Mutations in a nanobody against a tRNA methyltransferase

The target was a bacterial tRNA (guanosine(18)-2'-O)-methyltransferase, or possibly one domain of it.

Target sequence: MKKISIKNLEPLLTISRIKRIDKVLSKRSKGISVLLEDIYQGHNISAVLRTCDNLGIQNIYIVQNSNKINLSKGVSLGSEKWVTLNTKKSNETKKAFILRLKKEGYKIISTVPPYKKKSQTIEDFKIKKKMVIAFGNEEKGLSQEILGESDSFINIPMDGFNESYNISVSCAIIMNQIISQAKKQNKLTYLNKKEMNDLRLEWYIKSIRNSSKVIKNLMKKK

Starting nanobody, numbered sequentially along the chain: EVQLQESGGGLVQAGGSLRLSCAASGSVSRNSLMGWYRQAPGKQREVVAVILYDGIAIYVDSVKGRFTISRDNAKNTVYLQMNSLKPEDTAVYYCNVKDLIINIRSEWGKGTLVTVSS

Co-folded model of the target and the binder:
Amino acid sequence: MKKISIKNLEPLLTISRIKRIDKVLSKRSKGISVLLEDIYQGHNISAVLRTCDNLGIQNIYIVQNSNKINLSKGVSLGSEKWVTLNTKKSNETKKAFILRLKKEGYKIISTVPPYKKKSQTIEDFKIKKKMVIAFGNEEKGLSQEILGESDSFINIPMDGFNESYNISVSCAIIMNQIISQAKKQNKLTYLNKKEMNDLRLEWYIKSIRNSSKVIKNLMKKK
Amino acid sequence: EVQLQESGGGLVQAGGSLRLSCAASGSVSRNSLMGWYRQAPGKQREVVAVILYDGIAIYVDSVKGRFTISRDNAKNTVYLQMNSLKPEDTAVYYCNVKDLIINIRSEWGKGTLVTVSS
């Protein structure tokens, strides 16, 4: 059988699909990411993934006690294929995971209700080039393990009777403003060519219907 | 939940060969994409080759014809046979596994150093 490269996959895709992949890759960013702690309801995780996909946020960090990530396919609409999930390992504490992110250069920015902890509003928050915005459990919020390692705290001002937004709504509000401001301030880092090529390969494979059979036939023919 | 350990690196003369291996502990799904990646000094990590569960292998152009990726699903092990090595192949080599359905990637390890002298 012939050895094949990324370019040998392109004839198996429509021109429209290739152009769509190129356009999406050119808008993918790194450095500004989302962390989800103990988000167990599938519709909440799925909505966050869809928001991140649409905002061009490639990396999402998942910190939870269970190894199982439940998704609602009707909510995610396949977005889980196009973003990268980075999970805490079972032999790693939550604190160790956060410290490892900090060692990689991330600032840890924790979302909190304005009444519980001194924090900056999303309007006053100063954008960093490399930061993770942490969102906590639907009922309990962020744990002390994450709050204790936070570099700063951010809130959404609220003028109504309610004391919180749904967590997926909070993520959309905060991350839309942060990404918009980062673009305006030239603090949004896009993927480099090597990172884009890694994802292009994976996205080509995922885009080819029945890819194993089709690719095997390509290896036999030409 | 998947732990990876790279081995087989070393110092070799240009034109020589090395075989890297990477044993995975834990569960590796049938929907996995296993791969070899490399990072040269001062450069970004890049894909070298990937392999699907059923043995379909895909290479970057610079190593196609010289490198062969294979996997042993019974041993949860991926291999990289590197022939006709060039000084520009000098890098730390990492293996990784990614679940293609939910798109979870394993933690990056310490890798294995390959040095190709001229």

All structures, and all verdicts on whether a mutation helped, hurt or preserved binding, came from computation rather than measurement.

Consider isoleucine 56 to valine, which was predicted to improve binding. In the binder's CDR2, Ile56 lay against Ser212, Ile215 and Lys216 of a target helix, and valine kept the same partners. Elsewhere, binder Asn103 stopped resting against target Val83. The shorter nonpolar side chain may have fitted more easily, though the contacts did not explain the gain. This candidate became the current lead.

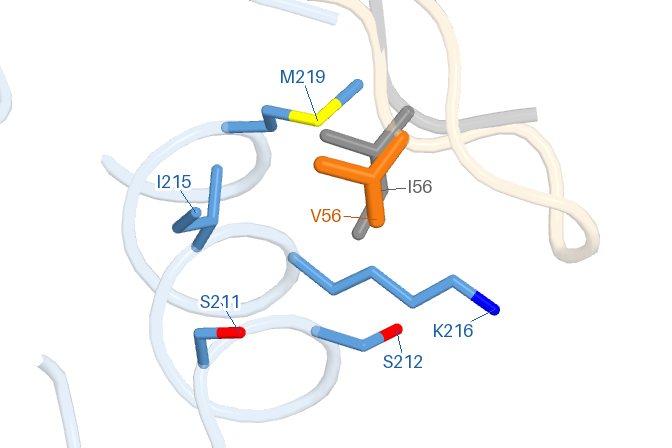
Isoleucine 56 to valine near target Ser212, Ile215 and Lys216, with the old side chain gray, the new one orange and target residues blue. In every panel, a dashed line is a polar contact in that particular model; some don't hold up in repeat predictions, and the text doesn't count them.

The predicted effect on affinity of leucine 33 to valine was negligible. Leu33, in CDR1, touched target Ile205, whereas the shorter valine made no lasting contact with the target. That hydrophobic contact apparently contributed little, and the lead kept leucine.

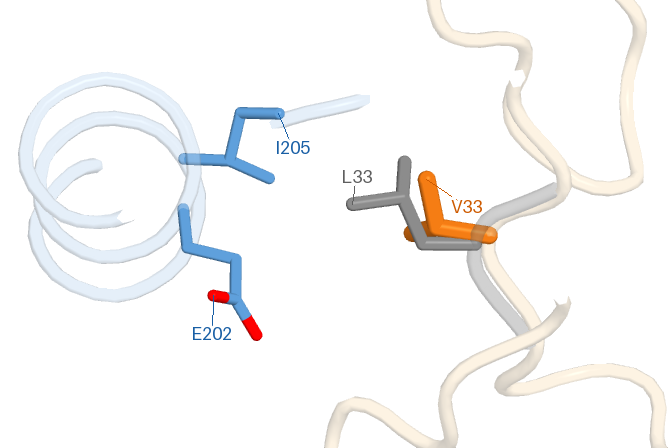
Leucine 33 to valine, with target Glu202 and Ile205.

With alanine 57 to tryptophan in place, modelled binding fell. This CDR2 alanine had only grazed target Ile4. Tryptophan lay against target Met1 and Lys3 and made backbone hydrogen bonds with Lys2 and Ile4. Nearby contacts were rearranged, with binder Ile58 and Asp61 both losing target Ser5 while Asp61 gained a salt bridge to Lys7. The large ring may have displaced the target's N-terminal segment. Alanine was retained.

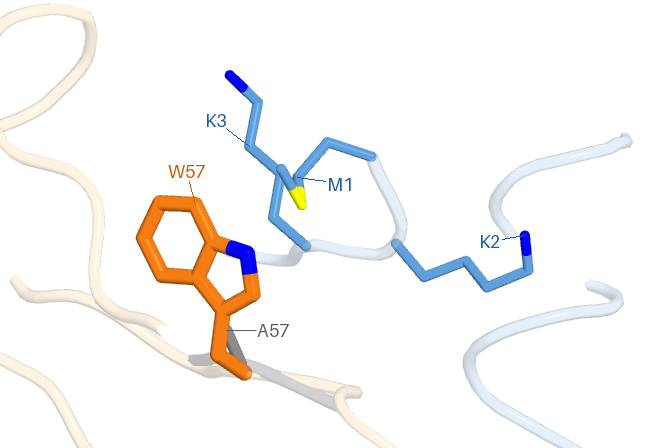
Alanine 57 to tryptophan, with target Met1, Lys2 and Lys3.

Consider aspartate 54 to isoleucine, which was expected to weaken binding severely. Asp54, in CDR2, hydrogen-bonded to target Ser212 and formed a salt bridge with Lys216. Isoleucine's side chain could do neither, and the complex could no longer be modelled reliably. The carboxylate probably helped hold the loop against this helix, and the mutation was dropped.

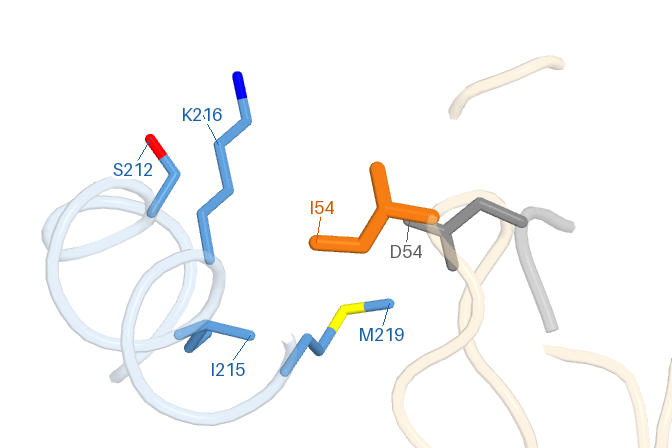
Aspartate 54 to isoleucine, with target Ser212, Ile215, Lys216 and Met219.

The computed effect on affinity of isoleucine 102 to leucine was beneficial. In CDR3, Ile102 rested against target Leu71, while leucine only brushed target Leu85. Binder Leu100 gained contact with target Glu202, and binder Asn103 lost its hydrogen bond to the Val83 backbone. These contacts offered no clear explanation, although moving the branch point away from the backbone may have eased the loop's conformation. The candidate became the current lead.

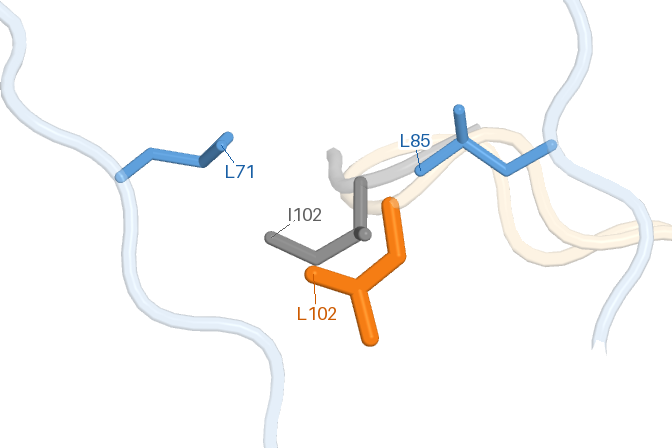
Isoleucine 102 to leucine, with target Leu71 and Leu85.

With valine 50 to leucine in place, predicted binding fell sharply. Both side chains at this CDR2 position met target Leu201. Binder Val47 gained contact with Leu201 too, and CDR3 exchanged some polar contacts, but binder Ile58 lost target Ile6 and binder Tyr59 lost its backbone hydrogen bond to that residue. The longer side chain may have crowded a snug hydrophobic patch and pushed its neighbours out of position. Valine stayed.

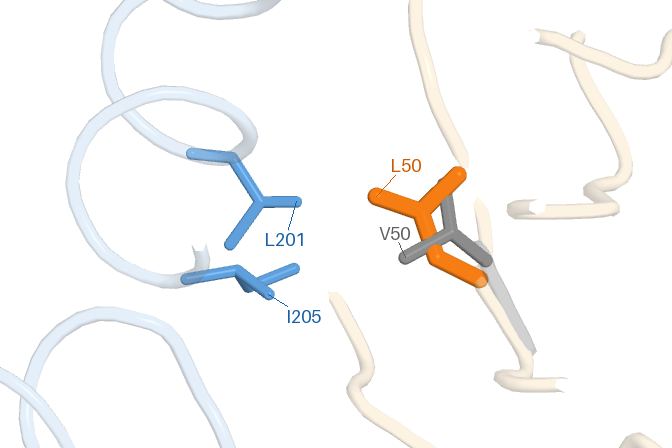
Valine 50 to leucine, with target Leu201 and Ile205.

Consider asparagine 103 to valine, which was computed to worsen binding. In the current lead, this CDR3 asparagine lay against target Lys81 and hydrogen-bonded to its backbone and to Lys206, while pairing main chain to main chain with Leu85. Valine kept none of this and touched only target Glu80. Without the amide, the loop probably lost its alignment with the target strand. The mutation was not kept.

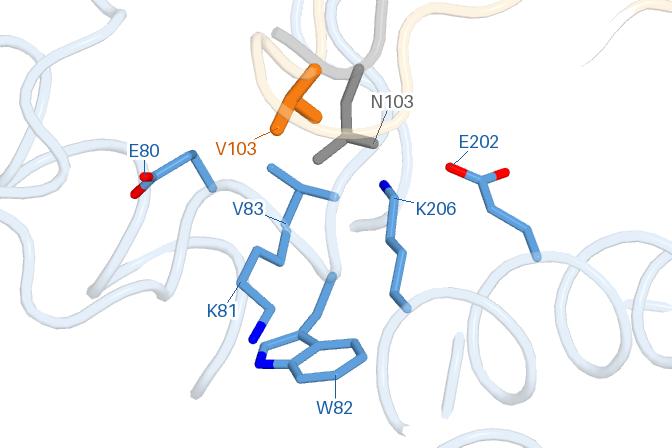
Asparagine 103 to valine, with target Glu80, Lys81, Val83 and Lys206.

The modelled effect on affinity of asparagine 103 to tyrosine was strongly detrimental. Tyrosine likewise gave up the bonds to target Lys81, Leu85 and Lys206 for contact with Glu80. Binder Ile104 also lost target Thr87, and binder Glu107 no longer lay against target Lys89. A hydroxyl on a bulky ring was apparently no substitute for a compact amide, so the lead kept asparagine.

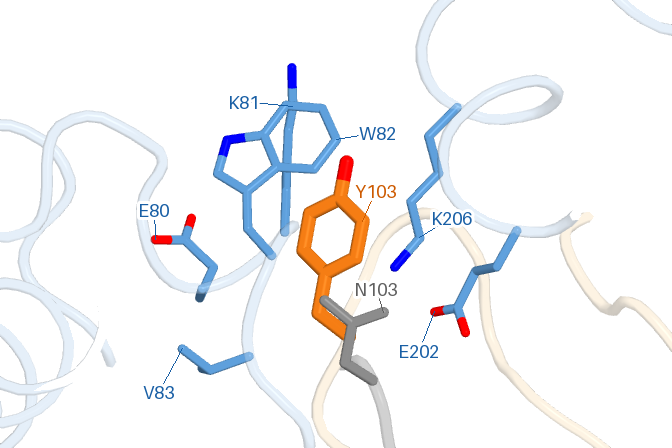
Asparagine 103 to tyrosine, with target Glu80, Lys81, Val83 and Lys206.

With isoleucine 58 to valine in place, expected binding stayed about level. Ile58, in CDR2, sat among target Ser5, Ile6, Leu9, Leu201 and Ile205, and valine reached all but Ile205. Binder Leu33 also lost Ile205, while a few contacts formed elsewhere. The smaller side chain seemed to cover enough of this largely hydrophobic patch, but offered no advantage, and isoleucine remained.

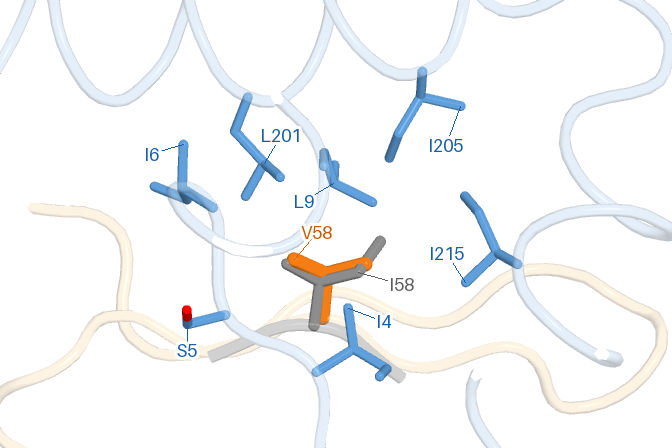
Isoleucine 58 to valine, with target Ser5, Ile6, Leu9, Leu201 and Ile205.

Consider valine 56 to threonine, which was predicted to reduce binding. Binder Val56 contacted target Ser212, Ile215 and Lys216, and threonine retained only Ile215. The two side chains were similar in shape, but threonine carried a hydroxyl in place of a methyl and formed no hydrogen bond to the target. This spot probably preferred a nonpolar surface. Valine was kept.

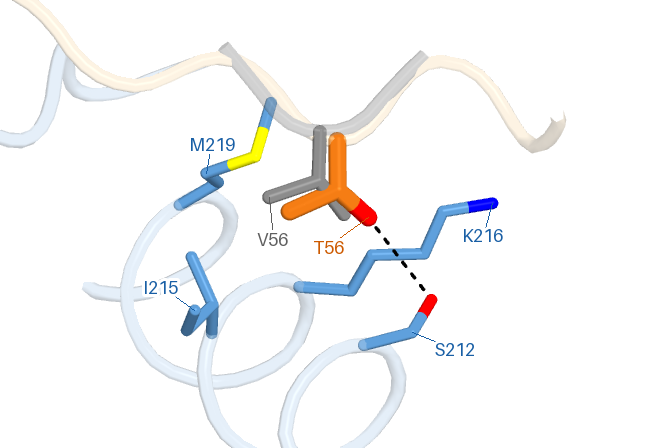
Valine 56 to threonine, with target Ser212, Ile215 and Lys216.

The predicted effect on affinity of alanine 57 to tyrosine was detrimental. In the current lead, Ala57 lightly touched target Ile4 and Met219. Tyrosine made firmer contact with Met219, but binder framework residue Lys64 lost target Lys3, Ser5 and Asn8. Like tryptophan, this aromatic ring seemed to buy local contact at the expense of the fit along the target's N-terminus. Alanine stayed.

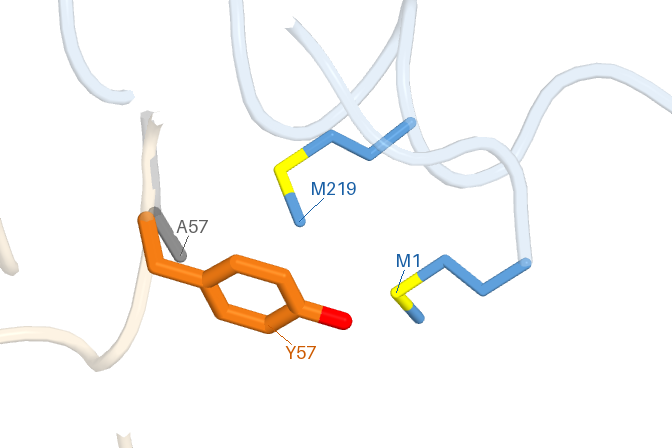
Alanine 57 to tyrosine, with target Met1 and Met219.

With tyrosine 59 to alanine in place, computed binding declined. Tyr59, in CDR2, lay against target Lys3 and made main-chain hydrogen bonds with Ile4 and Ile6. Alanine kept only the bond to Ile4, and the backbone of binder Phe67 lost its hydrogen bond to Lys3. The ring probably supported the lysine and so steadied the backbone pairing. The lead kept tyrosine.

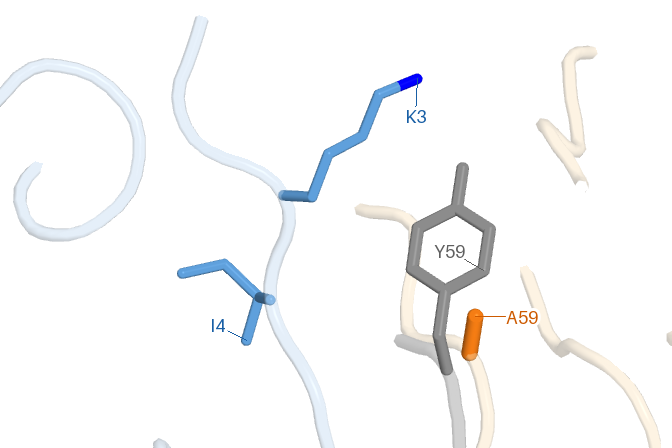
Tyrosine 59 to alanine, with target Lys3 and Ile4.

Consider aspartate 54 to tyrosine, which was predicted to impair binding greatly. Binder Asp54 had hydrogen-bonded to target Ser212 and held Lys216 through both its backbone and a salt bridge. With tyrosine, as with isoleucine, no trustworthy binding arrangement emerged. Both replacements were larger and uncharged, suggesting a need for a small acidic group. Aspartate was retained.

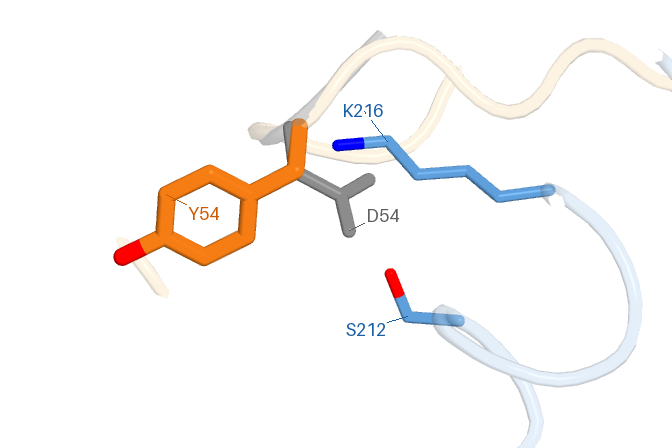
Aspartate 54 to tyrosine, with the variant laid onto the earlier design's pose beside target Ser212 and Lys216.

The expected effect on affinity of valine 56 to methionine was minimal. The binder nevertheless shifted on the target, and methionine only skimmed target Leu12 and Ile208 in place of Ser212, Ile215 and Lys216. Binder Asp54 lost its hydrogen bonds to Ser212 and Lys216, and binder Val50 lost Leu201. New hydrogen bonds, from binder Asn31 to target Arg209 and from the binder Arg45 backbone to target Lys194, may have compensated. The current lead was unchanged.

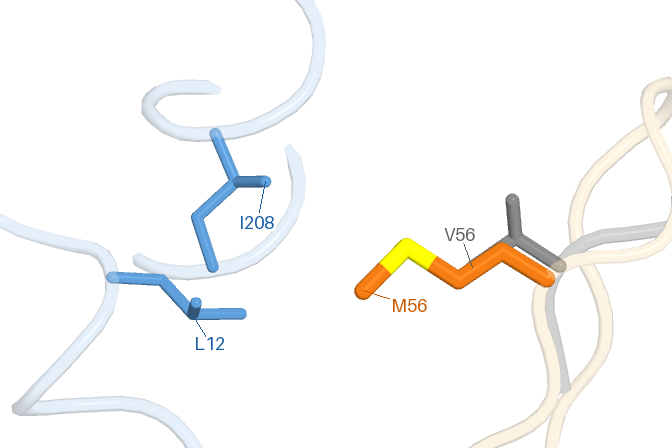
Valine 56 to methionine, with the old binder laid onto the new pose beside target Leu12 and Ile208.

With lysine 98 to leucine in place, predicted binding rose. Lys98, in CDR3, had a hydrogen bond to target Thr84 and a salt bridge with Glu202. Leucine gave up both but still lay against Glu202. Binder Val47 gained target Leu201 and binder Asn103 regained the Val83 backbone, although binder Leu100 lost Glu202. The cost of stripping water from the lysine may have outweighed its polar bonds. This candidate became the current lead.

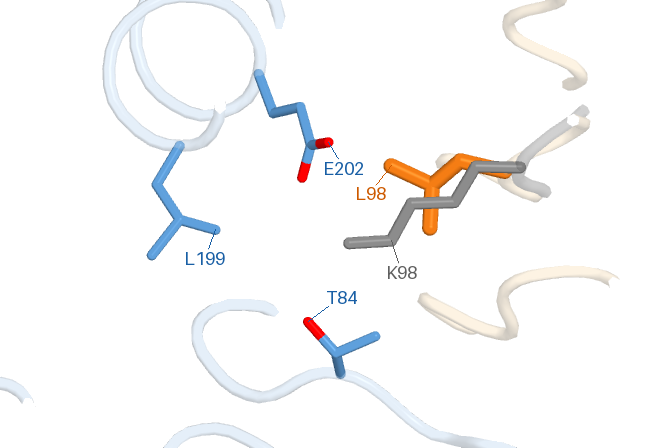
Lysine 98 to leucine, with target Thr84, Leu199 and Glu202.

Consider isoleucine 104 to lysine, which was modelled as lowering binding substantially. Ile104, in CDR3, covered Leu85 and Thr87 on the target strand, and lysine kept only Thr87. Binder Leu102 lost target Ser72, binder Arg105 lost Thr84, and binder Glu107 lost its salt bridge with Lys89. Putting a charge against the nonpolar Leu85 probably unsettled the loop. Isoleucine was retained.

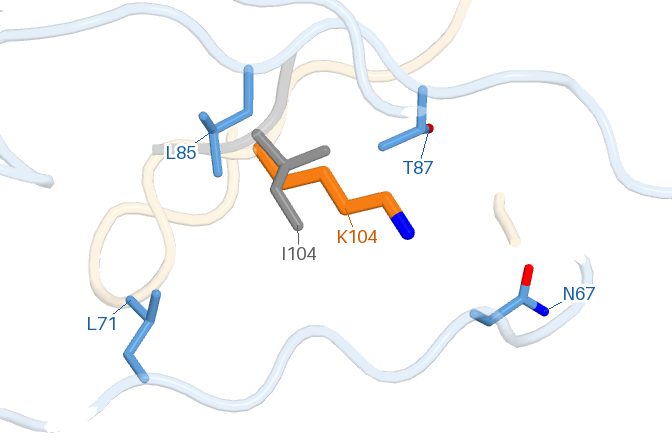
Isoleucine 104 to lysine, with target Leu71, Leu85 and Thr87.

The best design overall carried isoleucine 56 to valine, isoleucine 102 to leucine and lysine 98 to leucine. It was predicted to bind far better than the starting nanobody, and its interface was modelled with confidence.

Final sequence: EVQLQESGGGLVQAGGSLRLSCAASGSVSRNSLMGWYRQAPGKQREVVAVILYDGVAIYVDSVKGRFTISRDNAKNTVYLQMNSLKPEDTAVYYCNVLDLILNIRSEWGKGTLVTVSS

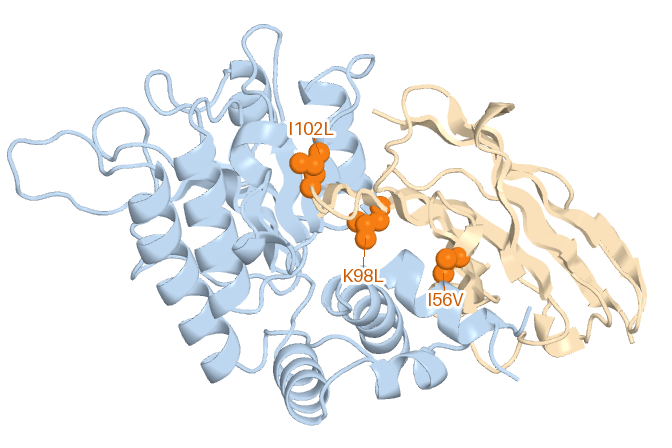
The whole final complex, with the target pale blue, the binder pale orange and the side chains that differ from the start as orange spheres.

In CDR2, the predictions favored a small acidic residue at binder position 54 facing target Ser212 and Lys216, with a compact nonpolar valine at 56 against Ile215. They favored valine over leucine at 50 beside target Leu201, either isoleucine or valine at 58 in the same hydrophobic patch, and tyrosine at 59 along the target's N-terminal segment. Position 33 in CDR1 tolerated shortening.

In CDR3, they favored asparagine at 103 for hydrogen bonding to the target backbone and Lys206, a hydrophobic residue at 104 over target Leu85, and leucine at 98 and 102. The final model also held salt bridges from binder Glu46, Arg105 and Glu107 to target Lys194, Glu202 and the Lys89 and Arg100 pair, respectively, but those binder positions were never mutated.

The predictions argued against larger uncharged residues at 54, extra length at 50, threonine at 56, aromatic rings at 57, removal of the ring at 59, valine or tyrosine at 103, and a positive charge at 104. On the whole they favored modest aliphatic substitutions that left the polar side chains of binder Asp54 and Asn103 in place.